# Interface substitutions in a minibinder against a Bacillota metallopeptidase

The starting design was a three-helix minibinder of 78 residues, directed at a metallopeptidase family protein from unclassified Bacillota.

Target sequence: MKIDEFSDYVVYVSEKEIPPILLRDLNMGIHVSPKRLEDNEEKDYYIMGEYIQDELGNQVVLYYGSFQYFLEDEPLNIWHKEIMDTIKHELIHHIEAMAGQEDLSFQEDIEVLNRKKSKQKKSRN

Starting binder: NGLNKKEIEEFLQKAEATQQKFFDMAKEDGASPERTKRLMLFLLKMFFDQVDALIASEEQKFEAKQKLLKKMKEILAQ

In silico complex, binder last:
């Protein structure tokens, strides 16, 4: 897969396959880097994507050079699956990071909803 | 102001489909049942924020939130 085709598929996935709510607060979006990024600690392991959170905001970066090295001449359906899986993996990190900033007010909202439901069950008697 | 009854139904159908898709994403990524539950609860919070922003009637807000909570519980019981 050429880098331009790769980038077009990333845009396609983000616009057509990912529910918009999962991209909430990903203010810097999903980007494609041409780099092949080797893992610092594990030799011959390559980083396919990263979730980055800093003072500028939240972004996902996919490393095209890592995909090219790993996938080589694999058919497009294999490339598409790896791109999709990488985006999904990094978005799980994004949602988990946002969830780690959650306060206790939401748990109280859930408890109120449950209490009203219990009263409805008692009224059947 | 706010969504009408048909638009609320469409919003809820899309939201419930998203809850299922996100659950499937977390499982495919190898998340534990406990981690998956925490992620699903945060997704529910994000949908509650949308309900509060999009729906004007307090009664319709409460009903929408109840449906979303029920759907999440059904998904987690799979």
């Amino acid at each position: 897969m050429k880098i331009d085709e790769f980038s077009d598929y990333v845009v396609y996935v983000s616009e057509k396959e990912i529910p918009p709510i999962l991209l909430r607060d990903l203010n810097m979006g999903i980007h494609v880097s041409p780099k092949r990024l080797e893992d610092n600690e594990e030799k011959d392991y390559y980083i396919m994507g990263e979730y980055i959170q800093d003072e500028l905001g939240n972004q996902v970066v996919l490393y095209y050079g890592s995909f090219q090295y790993f996938l080589e001449d694999e058919p497009l359906n294999i490339w598409h699956k790896e791109i999709m899986d990488t985006i999904k993996h990094e978005l799980i990190h994004h949602i988990e990071a946002m969830a780690g900033q959650e306060d206790l007010s939401f748990q109280e909202d859930i408890e109120v909803l449950n209490r009203k439901k219990s009263k409805q069950k008692k009224s059947r008697n | 102001n706010g969504l009408n009854k048909k638009e609320i139904e469409e919003f809820l159908q899309k939201a419930e489909a998203t809850q299922q898709k996100f659950f499937d994403m977390a499982k495919e990524d190898g998340a534990s049942p406990e981690r998956t539950k925490r992620l699903m609860l945060f997704l529910l919070k994000m949908f509650f924020d949308q309900v509060d922003a999009l729906i004007a009637s307090e009664e319709q807000k409460f009903e929408a939130k109840q449906k979303l909570l029920k759907k999440m519980k059904e998904i987690l019981a799979q």

All structures and binding effects described here were computed, and none was measured.

Binder helix 1 lay against target P19, L22 and K88–I95. Helix 2 touched target I21, R24 and I95–L113, with salt bridges to R24 and E96, while helix 3 reached target L113–K116. Each variant was built on and compared with the reference, the best design up to that point.

## 1. K21Y+Q50K

In helix 1, K21 touched target P19 and hydrogen-bonded to the E17 backbone; in helix 2, Q50 rested on target I21. With both substitutions, predicted binding went up, and the variant became the reference.

Y21 gave up the hydrogen bond but lay against target P19 and L22, whereas K50 only grazed target I21. An aromatic ring plausibly suited this nonpolar patch, although neither substitution was tested alone.

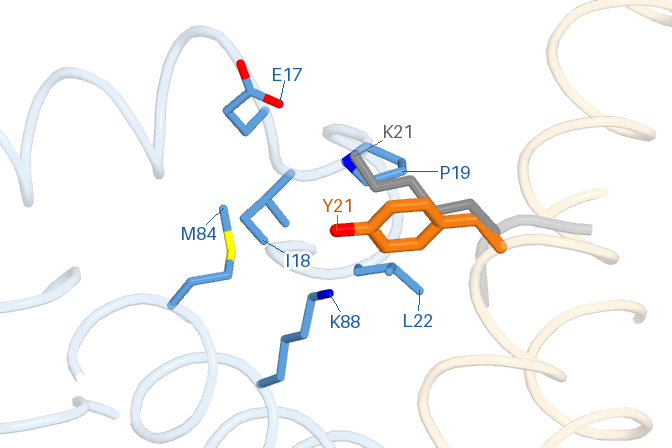
K21Y near target E17, P19, L22 and K88, with the old side chain gray, the new one orange and target residues blue. These views use one predicted model apiece and draw its polar contacts as dashes; the description keeps to bonds found in a majority of the models.

## 2. Y21Q+K45E

Y21 covered target P19 and L22, and K45 in helix 2 touched target E102 and F106, close to the like-charged R24. After these substitutions, the reference was predicted to remain by far the better binder.

The binder adopted a different pose, with Q21 hydrogen-bonded to the target A99 backbone and E45 paired with target K88. Losing the ring, reversing the charge, or both may have undermined the original arrangement.

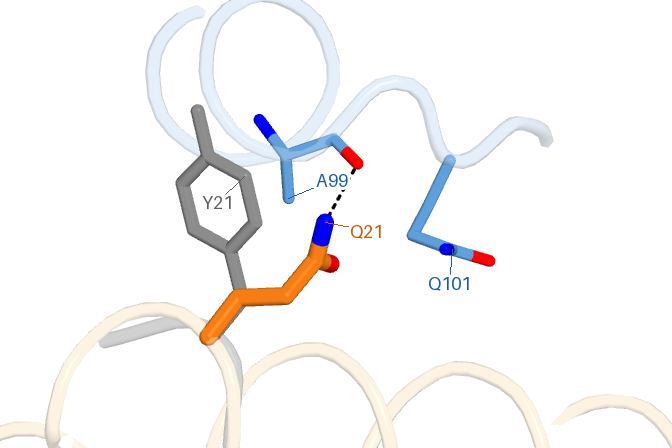
Y21Q near target A99 and Q101, with the old binder overlaid on the new pose.

## 3. A26L+A31V

A26 in helix 1 scarcely reached target I92, and A31 in the following loop had no stable contact. Introducing the pair was a predicted improvement for binding, and both were carried forward.

L26 and V31 each met target I92, while binder F22 lost contact with it and binder F42 gained target I95. The larger aliphatic side chains probably enclosed I92 better than the alanines had.

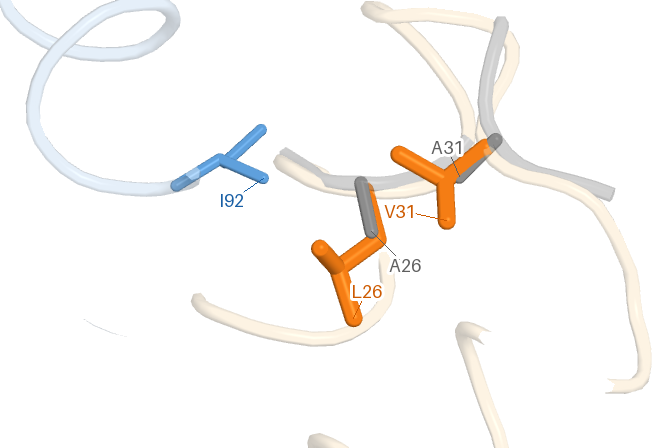
A26L and A31V beside target I92.

## 4. R35F+Q66N

R35 in helix 2 formed a salt bridge with target E96, and Q66 in helix 3 touched target K117. With these substitutions, predicted binding went down, and neither was kept.

F35 lay against target E96, and N66 contacted target L113 and K117, while binder D29 lost its packing against target H89. Replacing a charge partner with a nonpolar ring beside a carboxylate was a likely cost.

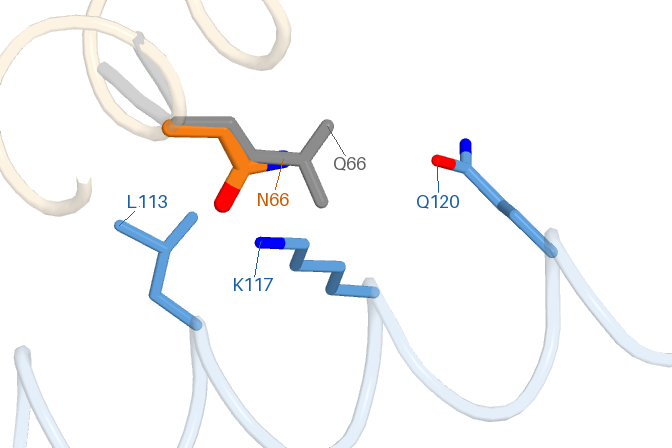
Q66N near target L113, K117 and Q120.

## 5. Y21F+K45R

In the reference, Y21 contacted target P19, L22 and K88, while K45 touched target F106 and paired with E102. The variant was predicted to roughly match the reference, which was retained.

F21 preserved the ring contacts and added target I18, suggesting that the hydroxyl was dispensable here. R45 bridged to target D103 instead, and the salt bridge from binder D49 to target R24 was lost.

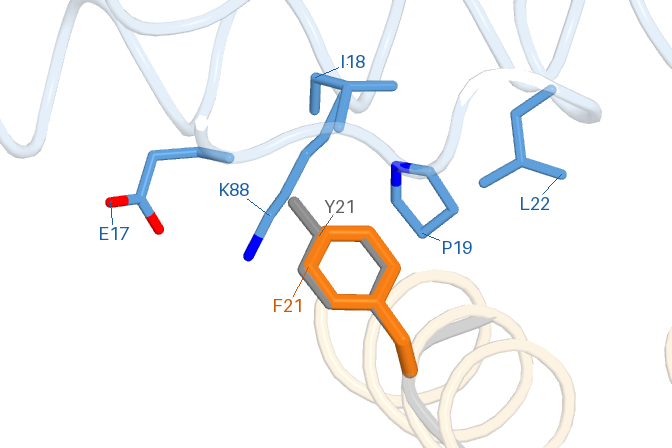
Y21F near target E17, I18, P19, L22 and K88, with the old binder overlaid on the new pose.

## 6. F42L+L69F

F42 in helix 2 spanned target I95, M98, A99 and E102; L69 in helix 3 only brushed target I110 and N114. Together, the substitutions were a neutral change for predicted binding and were not adopted.

L42 retained only target I95 and A99, whereas F69 engaged target I110, L113 and N114. Reduced coverage at one site may have offset the gain at the other.

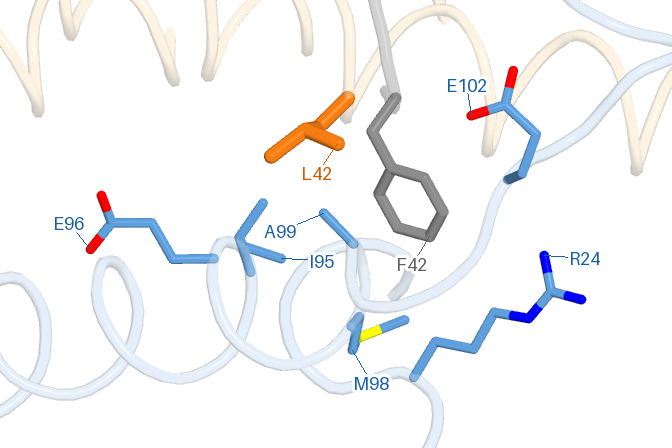
F42L near target R24, I95, E96, M98, A99 and E102.

## 7. T18W+D29S

In helix 1, T18 touched target P19, while D29 hydrogen-bonded to target H89 and lay against H89 and I92. Modelled binding fell when both were replaced, so the reference stood.

W18 spread across target P19, P20 and I21, but S29 lost the hydrogen bond and hardly reached target I92. The broader tryptophan contact may have failed to compensate for the lost polar anchor.

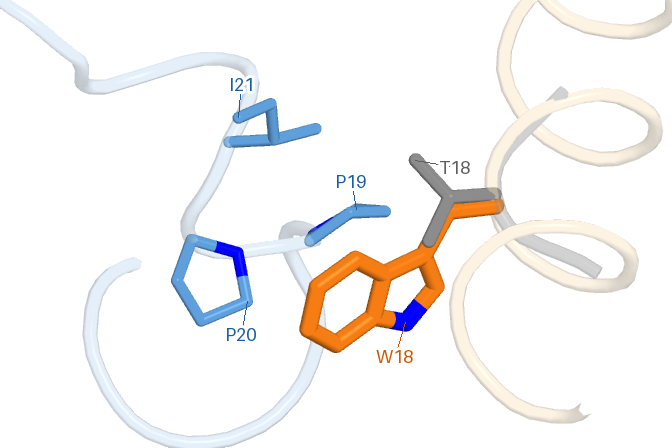
T18W beside target P19, P20 and I21.

## 8. L44V+F48M

In helix 2, L44 touched target F106, and F48 contacted target F106, I110 and L113. The variant was expected to bind about as well as the reference and did not replace it.

Neither V44 nor M48 held a stable target contact. This patch may have contributed less than its hydrophobic character suggested.

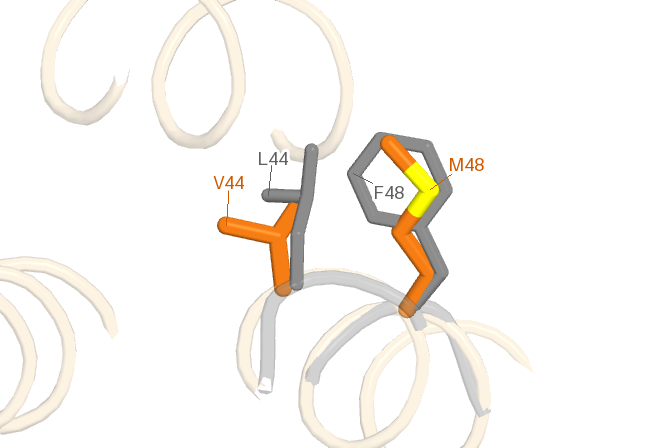
L44V and F48M, with the old binder overlaid on the new pose and no target residue close enough to draw.

## 9. L26G+F47M

L26 lay against target I92, and F47 in helix 2 against target I21. This pair was a large setback for predicted binding and was discarded.

M47 still contacted target I21, but G26 barely reached target I92. Salt bridges from binder R38 to target E96 and from binder D49 to target R24 disappeared. Glycine probably both removed useful packing and destabilized helix 1.

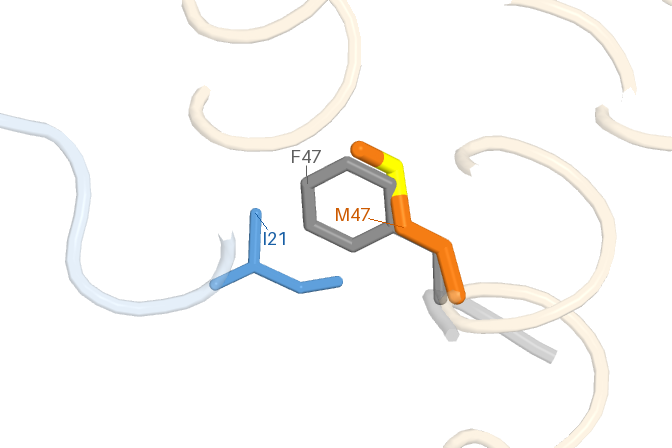
F47M beside target I21, with the old binder overlaid on the new pose.

## 10. L26N+F62L

L26 covered target I92, while F62 in helix 3 rested on target L113 and K117. With both replaced, predicted binding dropped sharply, and the reference was kept.

The pose changed, leaving N26 faintly touching target I21 and L62 without a stable partner. A polar amide was probably a poor replacement for leucine against target I92.

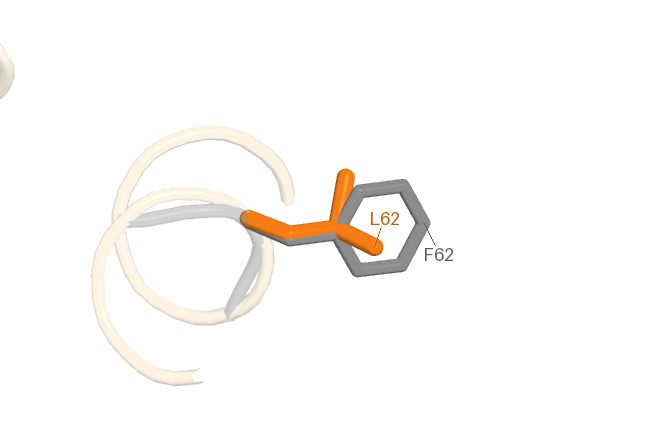
F62L, with the old binder overlaid on the new pose and no target residue close enough to draw.

## 11. L26K+L39V

These substitutions replaced L26, on target I92, and L39 in helix 2, on target I95 and E96. The reference remained much the stronger predicted binder.

No reliable pose emerged, so new contacts could not be assigned. The result fitted a need for nonpolar bulk at binder position 26, although shortening L39 could also have contributed.

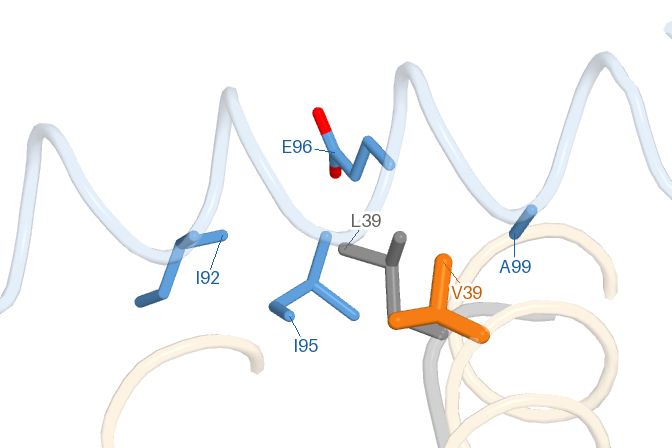
L39V near target I92, I95, E96 and A99.

## 12. F22K+F62Y

F22 in helix 1 contacted target L22 and I95, and F62 touched target L113 and K117. Introducing the pair was a severe setback for predicted binding, and it was rejected.

The model again could not place the binder with confidence. Putting a charged lysine between aliphatic target residues seemed more disruptive than adding a hydroxyl to F62.

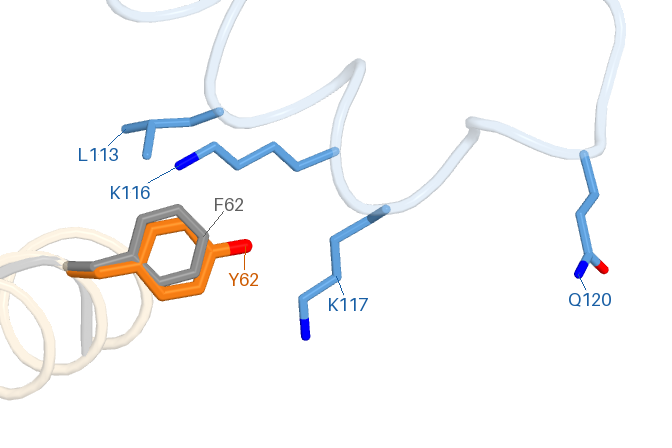
F62Y near target L113, K116, K117 and Q120.

## 13. F62Y+L69F

In helix 3, F62 lay on target L113 and K117, while L69 skimmed target I110 and N114. With these substitutions, predicted binding stayed about level, and the reference was unchanged.

Neither new ring maintained a target contact. Tolerance of F62Y here pointed to F22K as the likelier cause of the preceding loss.

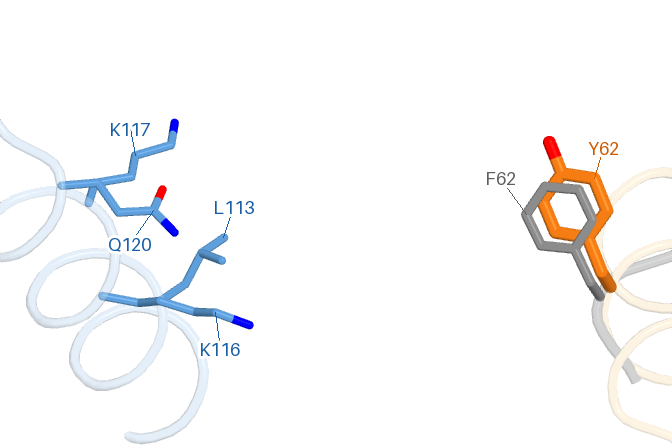
F62Y beside target L113, K116, K117 and Q120.

## 14. K50Q+F62E

K50, by then resting on target I21, reverted to glutamine, and F62, on target L113 and K117, became glutamate. The variant was predicted to outperform the reference and took its place.

Q50 made only marginal contact with target I21, while E62 lay against target K116 and formed a salt bridge with it. An acid plausibly suited this lysine-rich stretch better than a ring, although the reversion may also have helped.

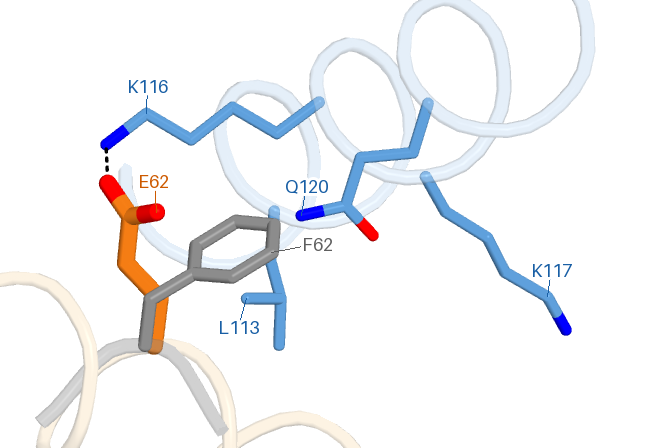
F62E near target L113, K116, K117 and Q120.

## 15. K6E+Q66E

K6 in helix 1 had no stable target contact, and Q66 touched target L113. The pair was neutral for predicted binding and was not carried forward.

Neither glutamate found a lasting partner, suggesting that extra negative charge offered little without a specific pairing.

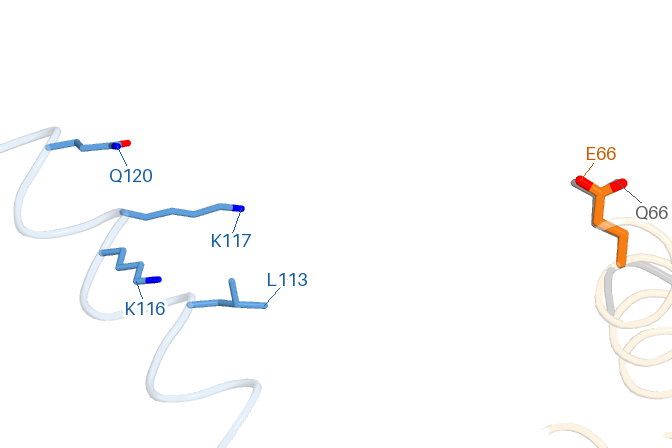
Q66E near target L113, K116, K117 and Q120.

## 16. Y21F+F48Y

Y21 contacted target P19, L22 and K88, and F48 lay on target F106, I110 and L113. With both substitutions, computed binding declined, so the reference stayed.

F21 again added target I18, but Y48 had no stable contact, and binder L43 and M46 lost target I21 and R24, respectively. Earlier tolerance of Y21F cast suspicion on F48Y. However, M48 had lost the same contacts in a neutral variant, so their absence alone did not explain the decline.

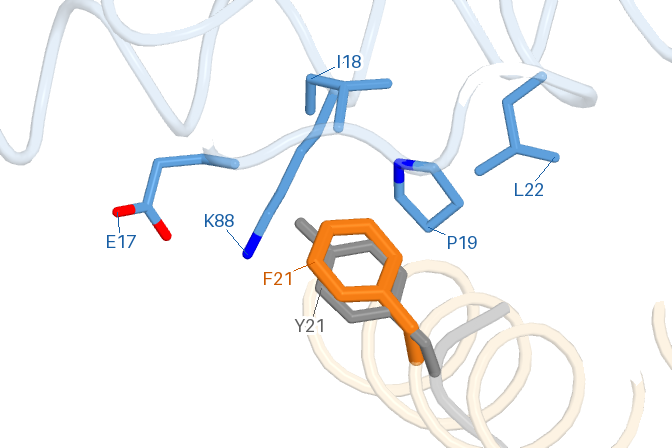
Y21F near target E17, I18, P19, L22 and K88, with the old binder overlaid on the new pose.

## 17. Y21E+F22N

Y21 covered target P19, L22 and K88, and the adjacent F22 met target L22 and I95. After both were replaced, the reference remained the far better binder in the prediction.

E21 only grazed target P19, and N22 made weak contact with target P19, I21 and L22. Exchanging both rings for smaller polar groups probably left this hydrophobic surface poorly covered.

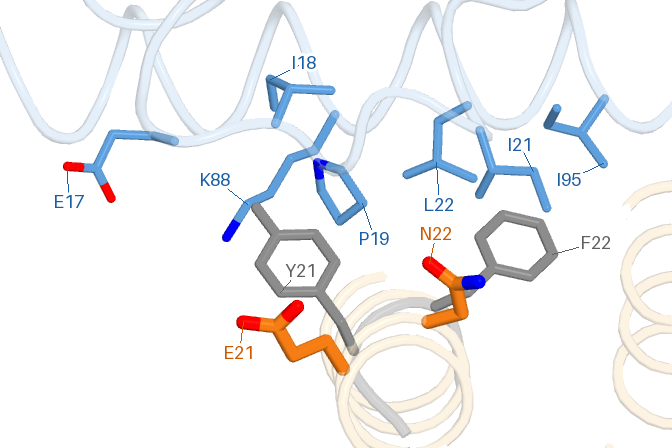
Y21E and F22N near target E17, I18, P19, I21, L22, K88 and I95.

## Final design and target preferences

The best design was variant 14, which differed from the start by K21Y+A26L+A31V+F62E. It had a confidently modelled interface and far better predicted binding than the starting design.

Final binder: NGLNKKEIEEFLQKAEATQQYFFDMLKEDGVSPERTKRLMLFLLKMFFDQVDALIASEEQKEEAKQKLLKKMKEILAQ

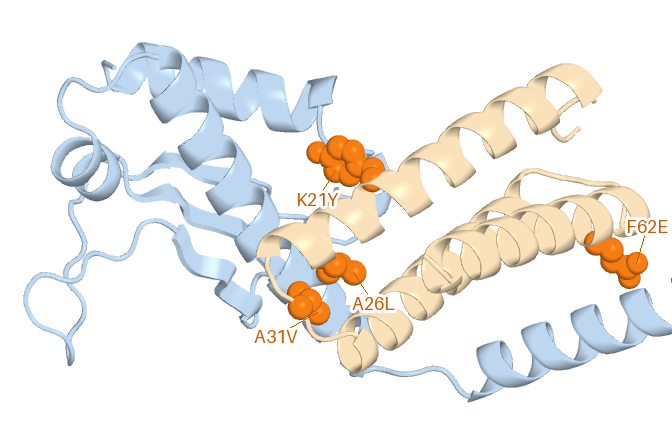
The final complex, with the target pale blue, the binder pale orange and side chains that differ from the start as orange spheres.

The predictions favored hydrophobic coverage of target P19, L22, I92 and I95, with aromatic rings at binder positions 21 and 22, leucine at 26 and valine at 31. Binder L39 and F42 extended this packing across target I95. Around it, the favored polar pairings were binder D29 with target H89, binder R35 with target E96, and binder E62 with target K116. Binder positions 44, 48 and 69 appeared more tolerant, although the variant containing Y48 fared worse.

The predictions argued most strongly against glutamine or glutamate at binder position 21, lysine or asparagine at 22, and glycine, asparagine or lysine at 26. Because substitutions were made in pairs, these individual preferences remained inferences.